# Shaping a minibinder against a PIN family protein

Our starting design was a helical minibinder of 68 residues, set against a putative PIN family toxin component of a toxin-antitoxin system from Candidatus Roizmanbacteria. Nothing was tested at the bench: every structure and every effect on binding came from a model.

Target sequence: MIKVVLDTNIIVSAIVFGGKPRDIIYLIQEGKVQAFVSSFILYELKEVLTKKFNFNDEKLSEVEDLINKNFVSVSPKDSLKMIKSYPIDNKILEVAVESKADYLITGDKKHILPLKKIRKTKIVLAEEFLLTIKKGRSL

Starting binder: SFFRIFLDQIKDPEQLRALLEAFIEALFSDYLGEKEIKEWEKYFARVSPELGKEAKAVVKAYRKLKKQ

This is the structural model for those sequences.
Amino acid sequence: MIKVVLDTNIIVSAIVFGGKPRDIIYLIQEGKVQAFVSSFILYELKEVLTKKFNFNDEKLSEVEDLINKNFVSVSPKDSLKMIKSYPIDNKILEVAVESKADYLITGDKKHILPLKKIRKTKIVLAEEFLLTIKKGRSL
Amino acid sequence: SFFRIFLDQIKDPEQLRALLEAFIEALFSDYLGEKEIKEWEKYFARVSPELGKEAKAVVKAYRKLKKQ
Repeated sequence: MIKVVLDTNIIVSAIVFGGKPRDIIYLIQEGKVQAFVSSFILYELKEVLTKKFNFNDEKLSEVEDLINKNFVSVSPKDSLKMIKSYPIDNKILEVAVESKADYLITGDKKHILPLKKIRKTKIVLAEEFLLTIKKGRSL
Repeated sequence: SFFRIFLDQIKDPEQLRALLEAFIEALFSDYLGEKEIKEWEKYFARVSPELGKEAKAVVKAYRKLKKQ
């Protein structure tokens, strides 16, 4: 099964706006893709939804339930320092390394996407991932 | 269902402005298809004539850019 990590902004966009990020969440819910998260990513997600989008406790609980039901939680053991200019982005890379993800899905064209890969994890846009899955699923 | 119900809770003008800015980011990240673009244009027009005009203008600029 294909293993993925989604950065926080992909998850936020899926919840709030829809589109390609939401299509990826549907694949995860259908069990076609295995997704991984950390407590740090879940915390960051809830912070953004609260402060930027005014989610109340009921909506945050629904989001947490969605994540807990459909994502596998990991606790990265090793710290990474791949990104110096924005160290918080290393937290998502740590999840990808710990989970041995096949793909890290991000919209961060400045810091994360330019890395191209970390270990065996390919770093891709949401659209690139969906196109790859369609070709690989030419069942 | 879950994704749709969230939209009706935002009424604060500053939060609606922040939502529009986040929509613009999602749009230019190429996350959204035509269905989502039309739904969000309607949403902004419904909650604020001013934000609706801004959303429409930004969508027009985006479509012009993609046409080239």

The binder's opening loop laid Phe2, Phe3 and Phe6 across target residues including Ile15, Tyr26, Phe55 and Val63. Binder Leu19, Ala22, Phe23, Ala26, Leu32 and Trp40 gathered around the target's Phe17, while binder Asp30 and Tyr31 hydrogen-bonded to target Lys20. Each trial mutated the best design so far, the incumbent, and was compared with it.

## Trial 1

The binder bearing Q9S, L16Q, E21D and Y62R was predicted to engage the target less tightly than the incumbent. Binder Gln9 had rested against target Lys59, and the shorter serine hydrogen-bonded to it instead. The other positions made no lasting target contact before or after, so the contacts left the loss unexplained.

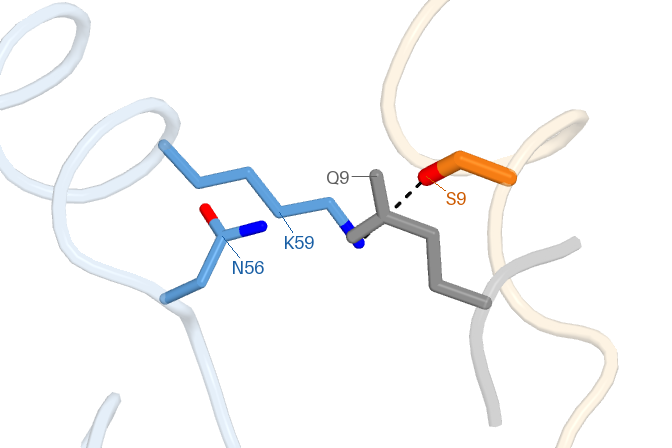
Q9S beside target Asn56 and Lys59, with the old side chain gray, the new one orange and target residues blue. Here and below, any dashes link polar atoms that lie close in one sampled model; a bond that most other predictions lack is treated as absent in the text.

## Trial 2

The computed outcome of F3M, A22M and F23L was a destabilized complex. Binder Phe3 had lain against target Ala14, Ile15, Arg22 and Tyr26, while Ala22 and Phe23 had met target Phe17. The variant could not be placed reliably. All three replacements were hydrophobic, which suggested that shape mattered as well as greasiness.

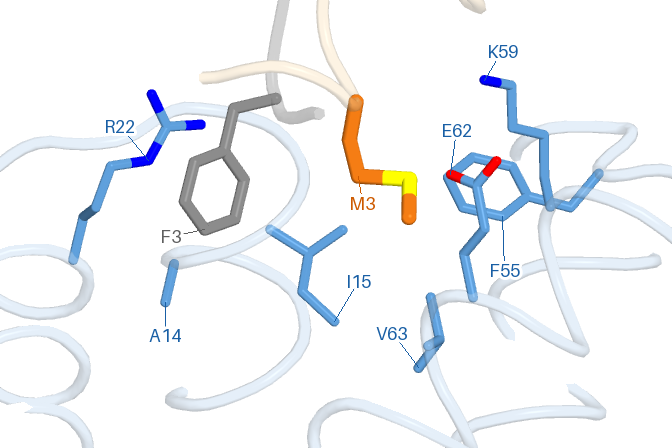
F3M among target residues including Ala14, Ile15 and Arg22.

## Trial 3

Modeling suggested that, upon Q9D, I10F, A26W and W40T, the binder lost affinity. Binder Trp40 had covered target Val16 and Phe17 and hydrogen-bonded to the Phe17 backbone. Threonine offered far less surface, while tryptophan at binder position 26 may have crowded Phe17. With no dependable pose, these remained inferences.

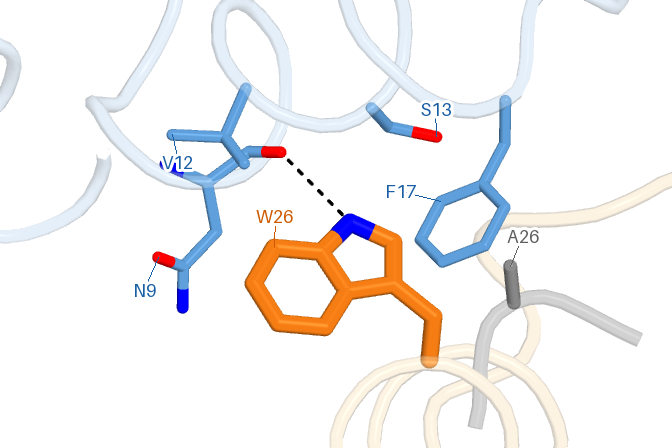
A26W with target Asn9, Val12, Ser13 and Phe17.

## Trial 4

When F2I, E36K and W40S were applied, binding was expected to weaken sharply. Binder Phe2 had touched target Glu62 and Val63, and binder Glu36 had sat against target Gly19. The mutations reversed that glutamate's charge and removed two aromatic side chains, including the large one beside target Phe17. No convincing arrangement emerged.

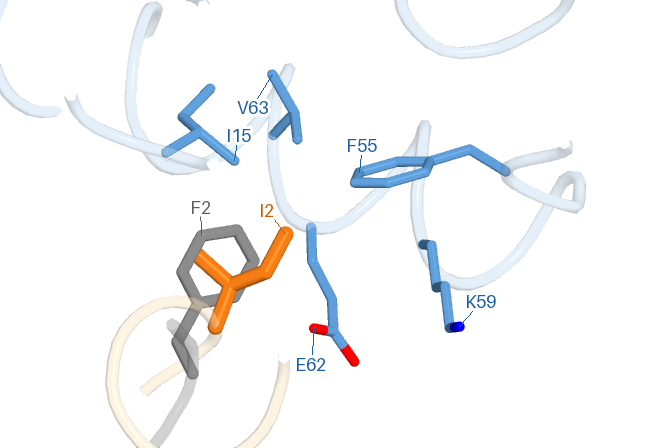
F2I near target Phe55, Glu62 and Val63.

## Trial 5

With Q9L, F23M and E36Y, the binder was predicted to hold the target far less tightly than the incumbent. Its position became uncertain. Flexible methionine may have been a poor substitute for the binder ring against target Phe17, or tyrosine may have fitted badly against target Gly19.

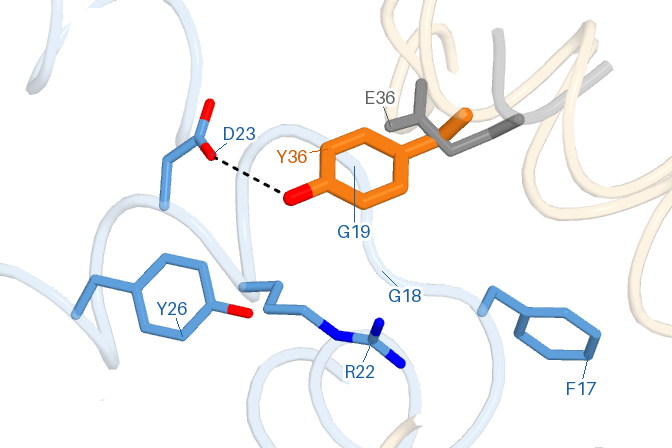
E36Y beside target Phe17, Gly18, Gly19 and Arg22.

## Trial 6

The modeled result of Q9W, A22V and F23V was a severely destabilized complex, with no trustworthy pose. Binder Ala22 had nestled against target Phe17 and Phe53, with binder Phe23 alongside. Valine branches close to the backbone and favors helices less, so two in succession may have disturbed this stretch, besides removing a ring.

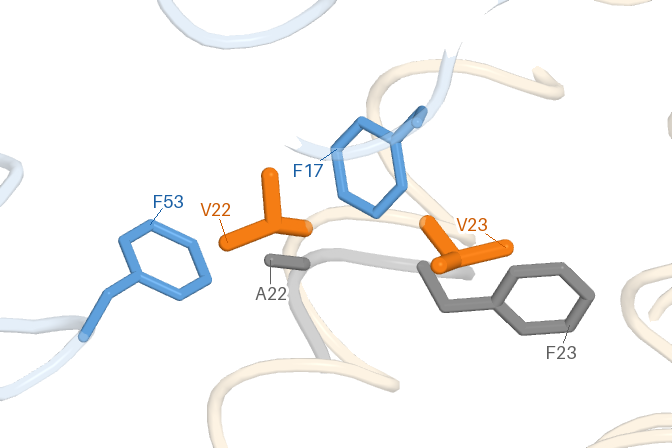
A22V and F23V with target Phe17 and Phe53.

## Trial 7

Upon F3Y, Q15D and E36K, the binder lost much of its predicted affinity. Binder Gln15 had hydrogen-bonded to target Asn54, which the shorter aspartate might not reach. Tyrosine added a hydroxyl to the ring that had lain against target Ile15, and binder position 36 again turned positive. The new pose was too doubtful to distinguish these possibilities.

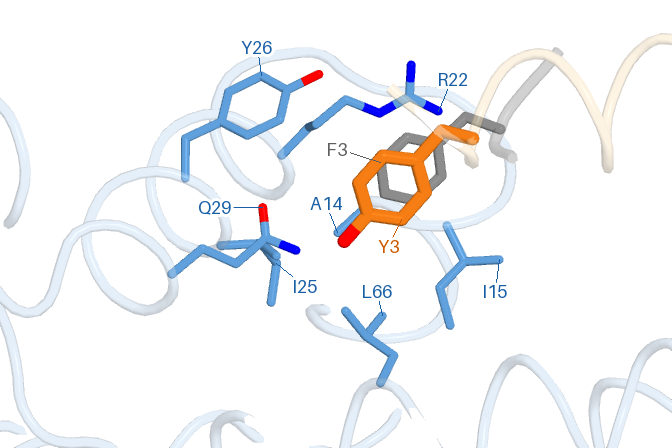
F3Y among target residues including Ile15, Arg22 and Tyr26.

## Trial 8

With F2L, L7M, L19A and Y31F applied, binding was expected to persist about unchanged. Binder Leu2 kept target Glu62 and Val63 and added Leu66, whereas binder Ala19 kept target Phe53 but lost Phe17. Binder Phe31 retained the tyrosine's packing and its backbone bond to target Lys20, and added target Gly107, suggesting that the hydroxyl was dispensable. Gains and losses may have canceled, and the starting design remained the incumbent.

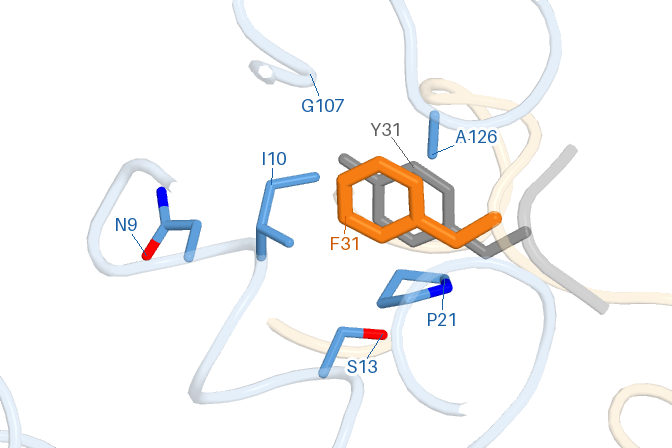
Y31F with target Ile10, Ser13, Pro21 and Gly107.

## Trial 9

The binder carrying A18L, F23Y and E36L was predicted to engage the target much less tightly than the incumbent. Binder Ala18 had only grazed target Lys52. The mutations added bulk there, put a hydroxyl on the ring beside target Phe17, and removed the charge beside target Gly19. Any of these might have hurt, and the model found no reliable placement.

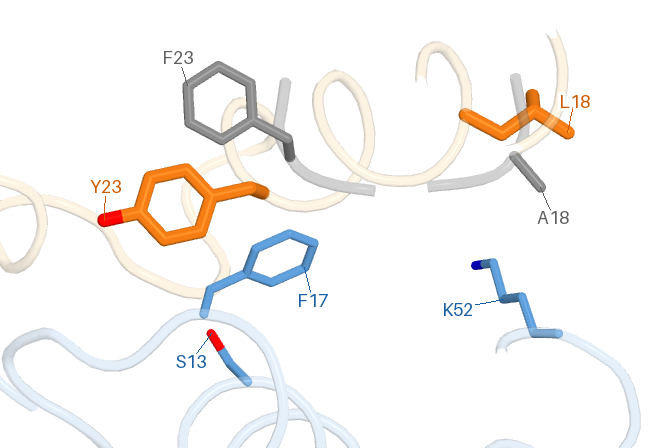
F23Y and A18L, laid onto the earlier design's pose, with target Ser13, Phe17 and Lys52.

## Trial 10

The computed outcome of A22E, A26N and W40F was a stabilized complex. Binder Glu22 preserved the alanine's contacts with target Phe17 and Phe53 and formed a salt bridge with Lys52. Binder Asn26 likewise stayed against Phe17 and added a hydrogen bond to target Ser13. Both plausibly suited the rim of a hydrophobic patch, packing with their carbon atoms while their polar tips found partners.

Binder Phe40 still met target Phe17, although it gave up Val16 and the tryptophan's hydrogen bond. No single mutation could take the credit, and all three passed into the new incumbent.

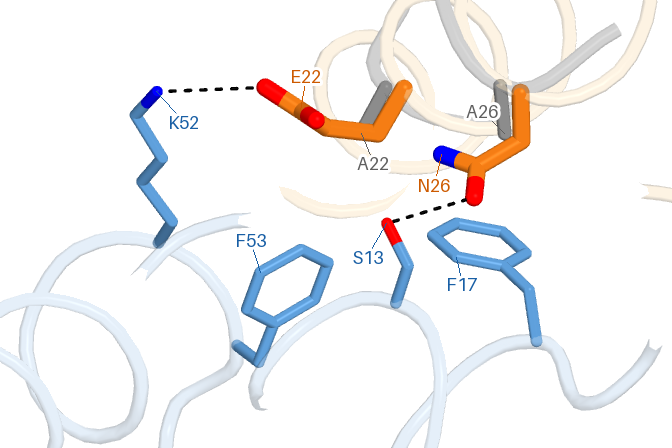
A22E and A26N with target Ser13, Phe17, Lys52 and Phe53.

## Trial 11

Modeling suggested that, upon F3Y, F6Y and E36Q, the binder suffered a large loss of affinity. In the incumbent, binder Phe3 only brushed target Arg22, and Phe6 lay on target Phe55. Both tyrosines reached target Ile15, and Tyr6 also added Lys59 and Val63, while binder Gln36 stayed against target Gly19. These broader contacts did not explain the loss, though burying hydroxyls or removing the negative charge might have carried a cost.

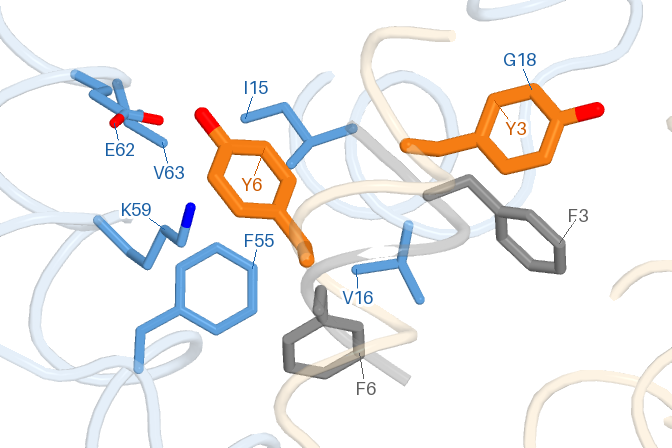
F3Y and F6Y with target Ile15, Phe55, Lys59 and Val63.

## Trial 12

When I10L, A18T, D30N and L65A were applied, binding was expected to strengthen. Binder Asp30 had sat near target Glu127, one negative charge beside another. Asparagine replaced that likely repulsion with a hydrogen bond and preserved the backbone bond to target Lys20, an appealing but unisolated explanation. Binder Thr18 gained contact with target Lys52, Leu10 remained peripheral, and Ala65 stayed off the interface. All four were carried forward.

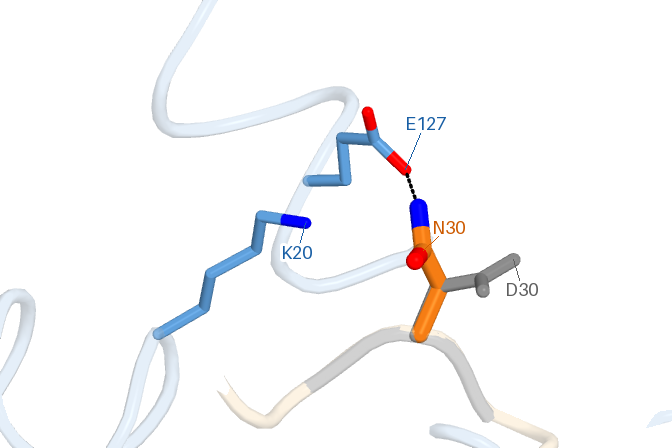
D30N with target Lys20 and Glu127.

## Trial 13

The binder bearing D8Y, Q15T, N26W and Y31E was predicted to bind far less tightly than the incumbent, and its pose was uncertain. Tryptophan displaced the binder asparagine that had bonded to target Ser13. Glutamate replaced the binder ring resting on target Ile10, Ser13 and Pro21, probably a poor home for a charge.

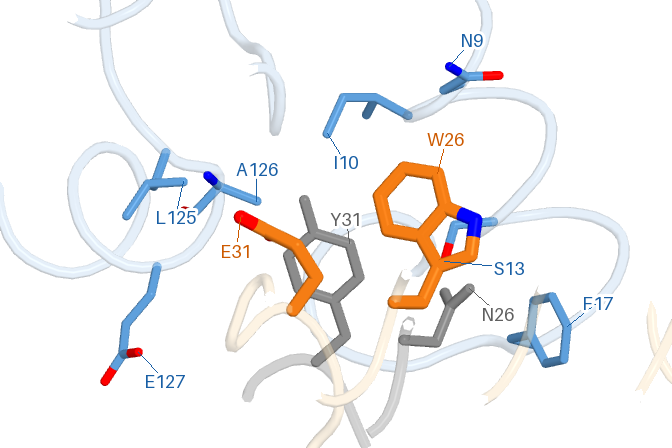
Y31E and N26W among target residues including Ile10, Ser13, Phe17 and Glu127.

## Trial 14

The modeled result of F2K, L19Y, F23Q and F40L was a greatly destabilized complex that could not be confidently positioned. Binder Phe2 had contacted target Glu62, Val63 and Leu66. The other three positions had all touched target Phe17, so losing two rings there and enlarging Leu19 may have dismantled the pocket around it.

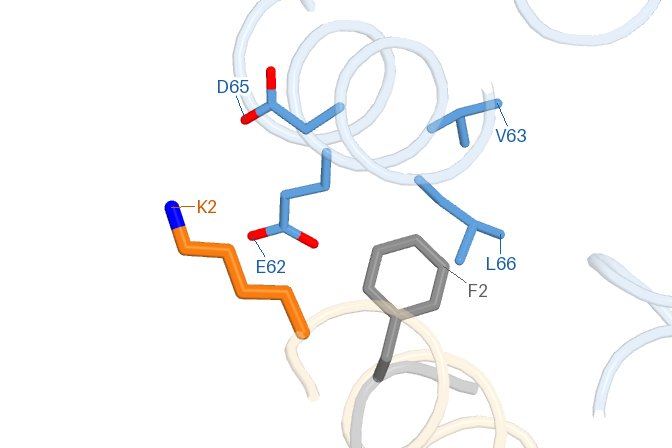
F2K near target Glu62, Val63, Asp65 and Leu66.

## Trial 15

Upon F2R, Q9T, K11T and E41T, the binder gained predicted affinity. Binder Arg2 left the phenylalanine's site to lie against target Tyr26 and form a salt bridge with Glu30, a natural pairing for its long, positively charged side chain. Binder Ile5 took up contact with target Phe55 and Glu62, although Arg4 came close to the like-charged target Arg22. None of the threonines made lasting target contact. The rearranged loop may have accounted for the gain, and all four mutations entered the incumbent.

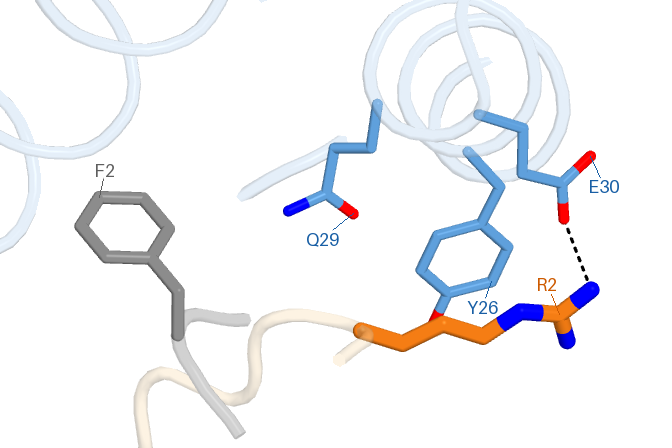
F2R, with the old binder laid onto the new pose, beside target Tyr26, Gln29 and Glu30.

## Trial 16

With R4V, N30A and E36V applied, binding was expected to weaken greatly. Valine removed the binder's positive charge near target Arg22, but the variant also lost the polar side chain at position 30, beside target Lys20, and the glutamate against target Gly18 and Gly19. No credible pose showed which change mattered.

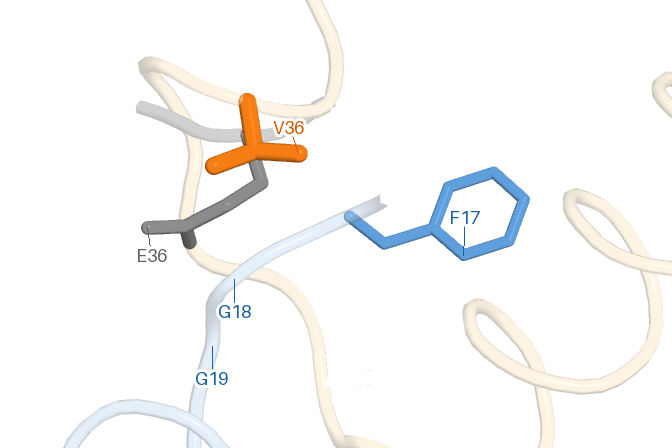
E36V with target Phe17, Gly18 and Gly19.

## The final design and its lessons

The best design came from trial 15 and combined the mutations of trials 10, 12 and 15. It was predicted to bind far better than the start, with a confidently modeled interface.

Final binder: SRFRIFLDTLTDPEQLRTLLEEFIENLFSNYLGEKEIKEFTKYFARVSPELGKEAKAVVKAYRKAKKQ

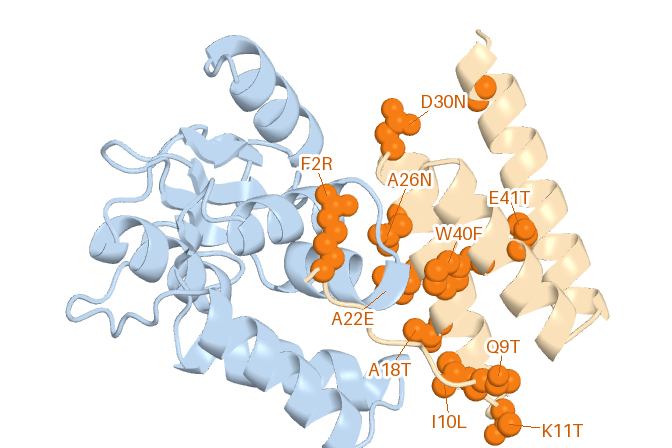
The whole final complex, with the target pale blue, the binder pale orange and side chains differing from the start as orange spheres.

The predictions favored a hydrophobic pocket around target Phe17, built from binder Leu19, Phe23, Leu32 and an aromatic residue at position 40. Around it they favored polar side chains with partners: binder Glu22 for target Lys52, Asn26 for target Ser13, and a neutral Asn30 near target Glu127. Binder position 31 suited an aromatic ring against target Pro21, with its backbone bonded to Lys20. In the opening loop, the favored arrangement put binder Phe3 against target Ile15 and Tyr26, Ile5 against target Phe55, and Arg2 beside target Glu30.

The predictions argued against replacing binder Phe3, Phe23 or Glu36, placing tryptophan at position 26, or leaving position 40 without a ring. Every variant with such a change fared worse, but each carried other mutations too, so these cautions rested on recurring patterns and not on isolated effects.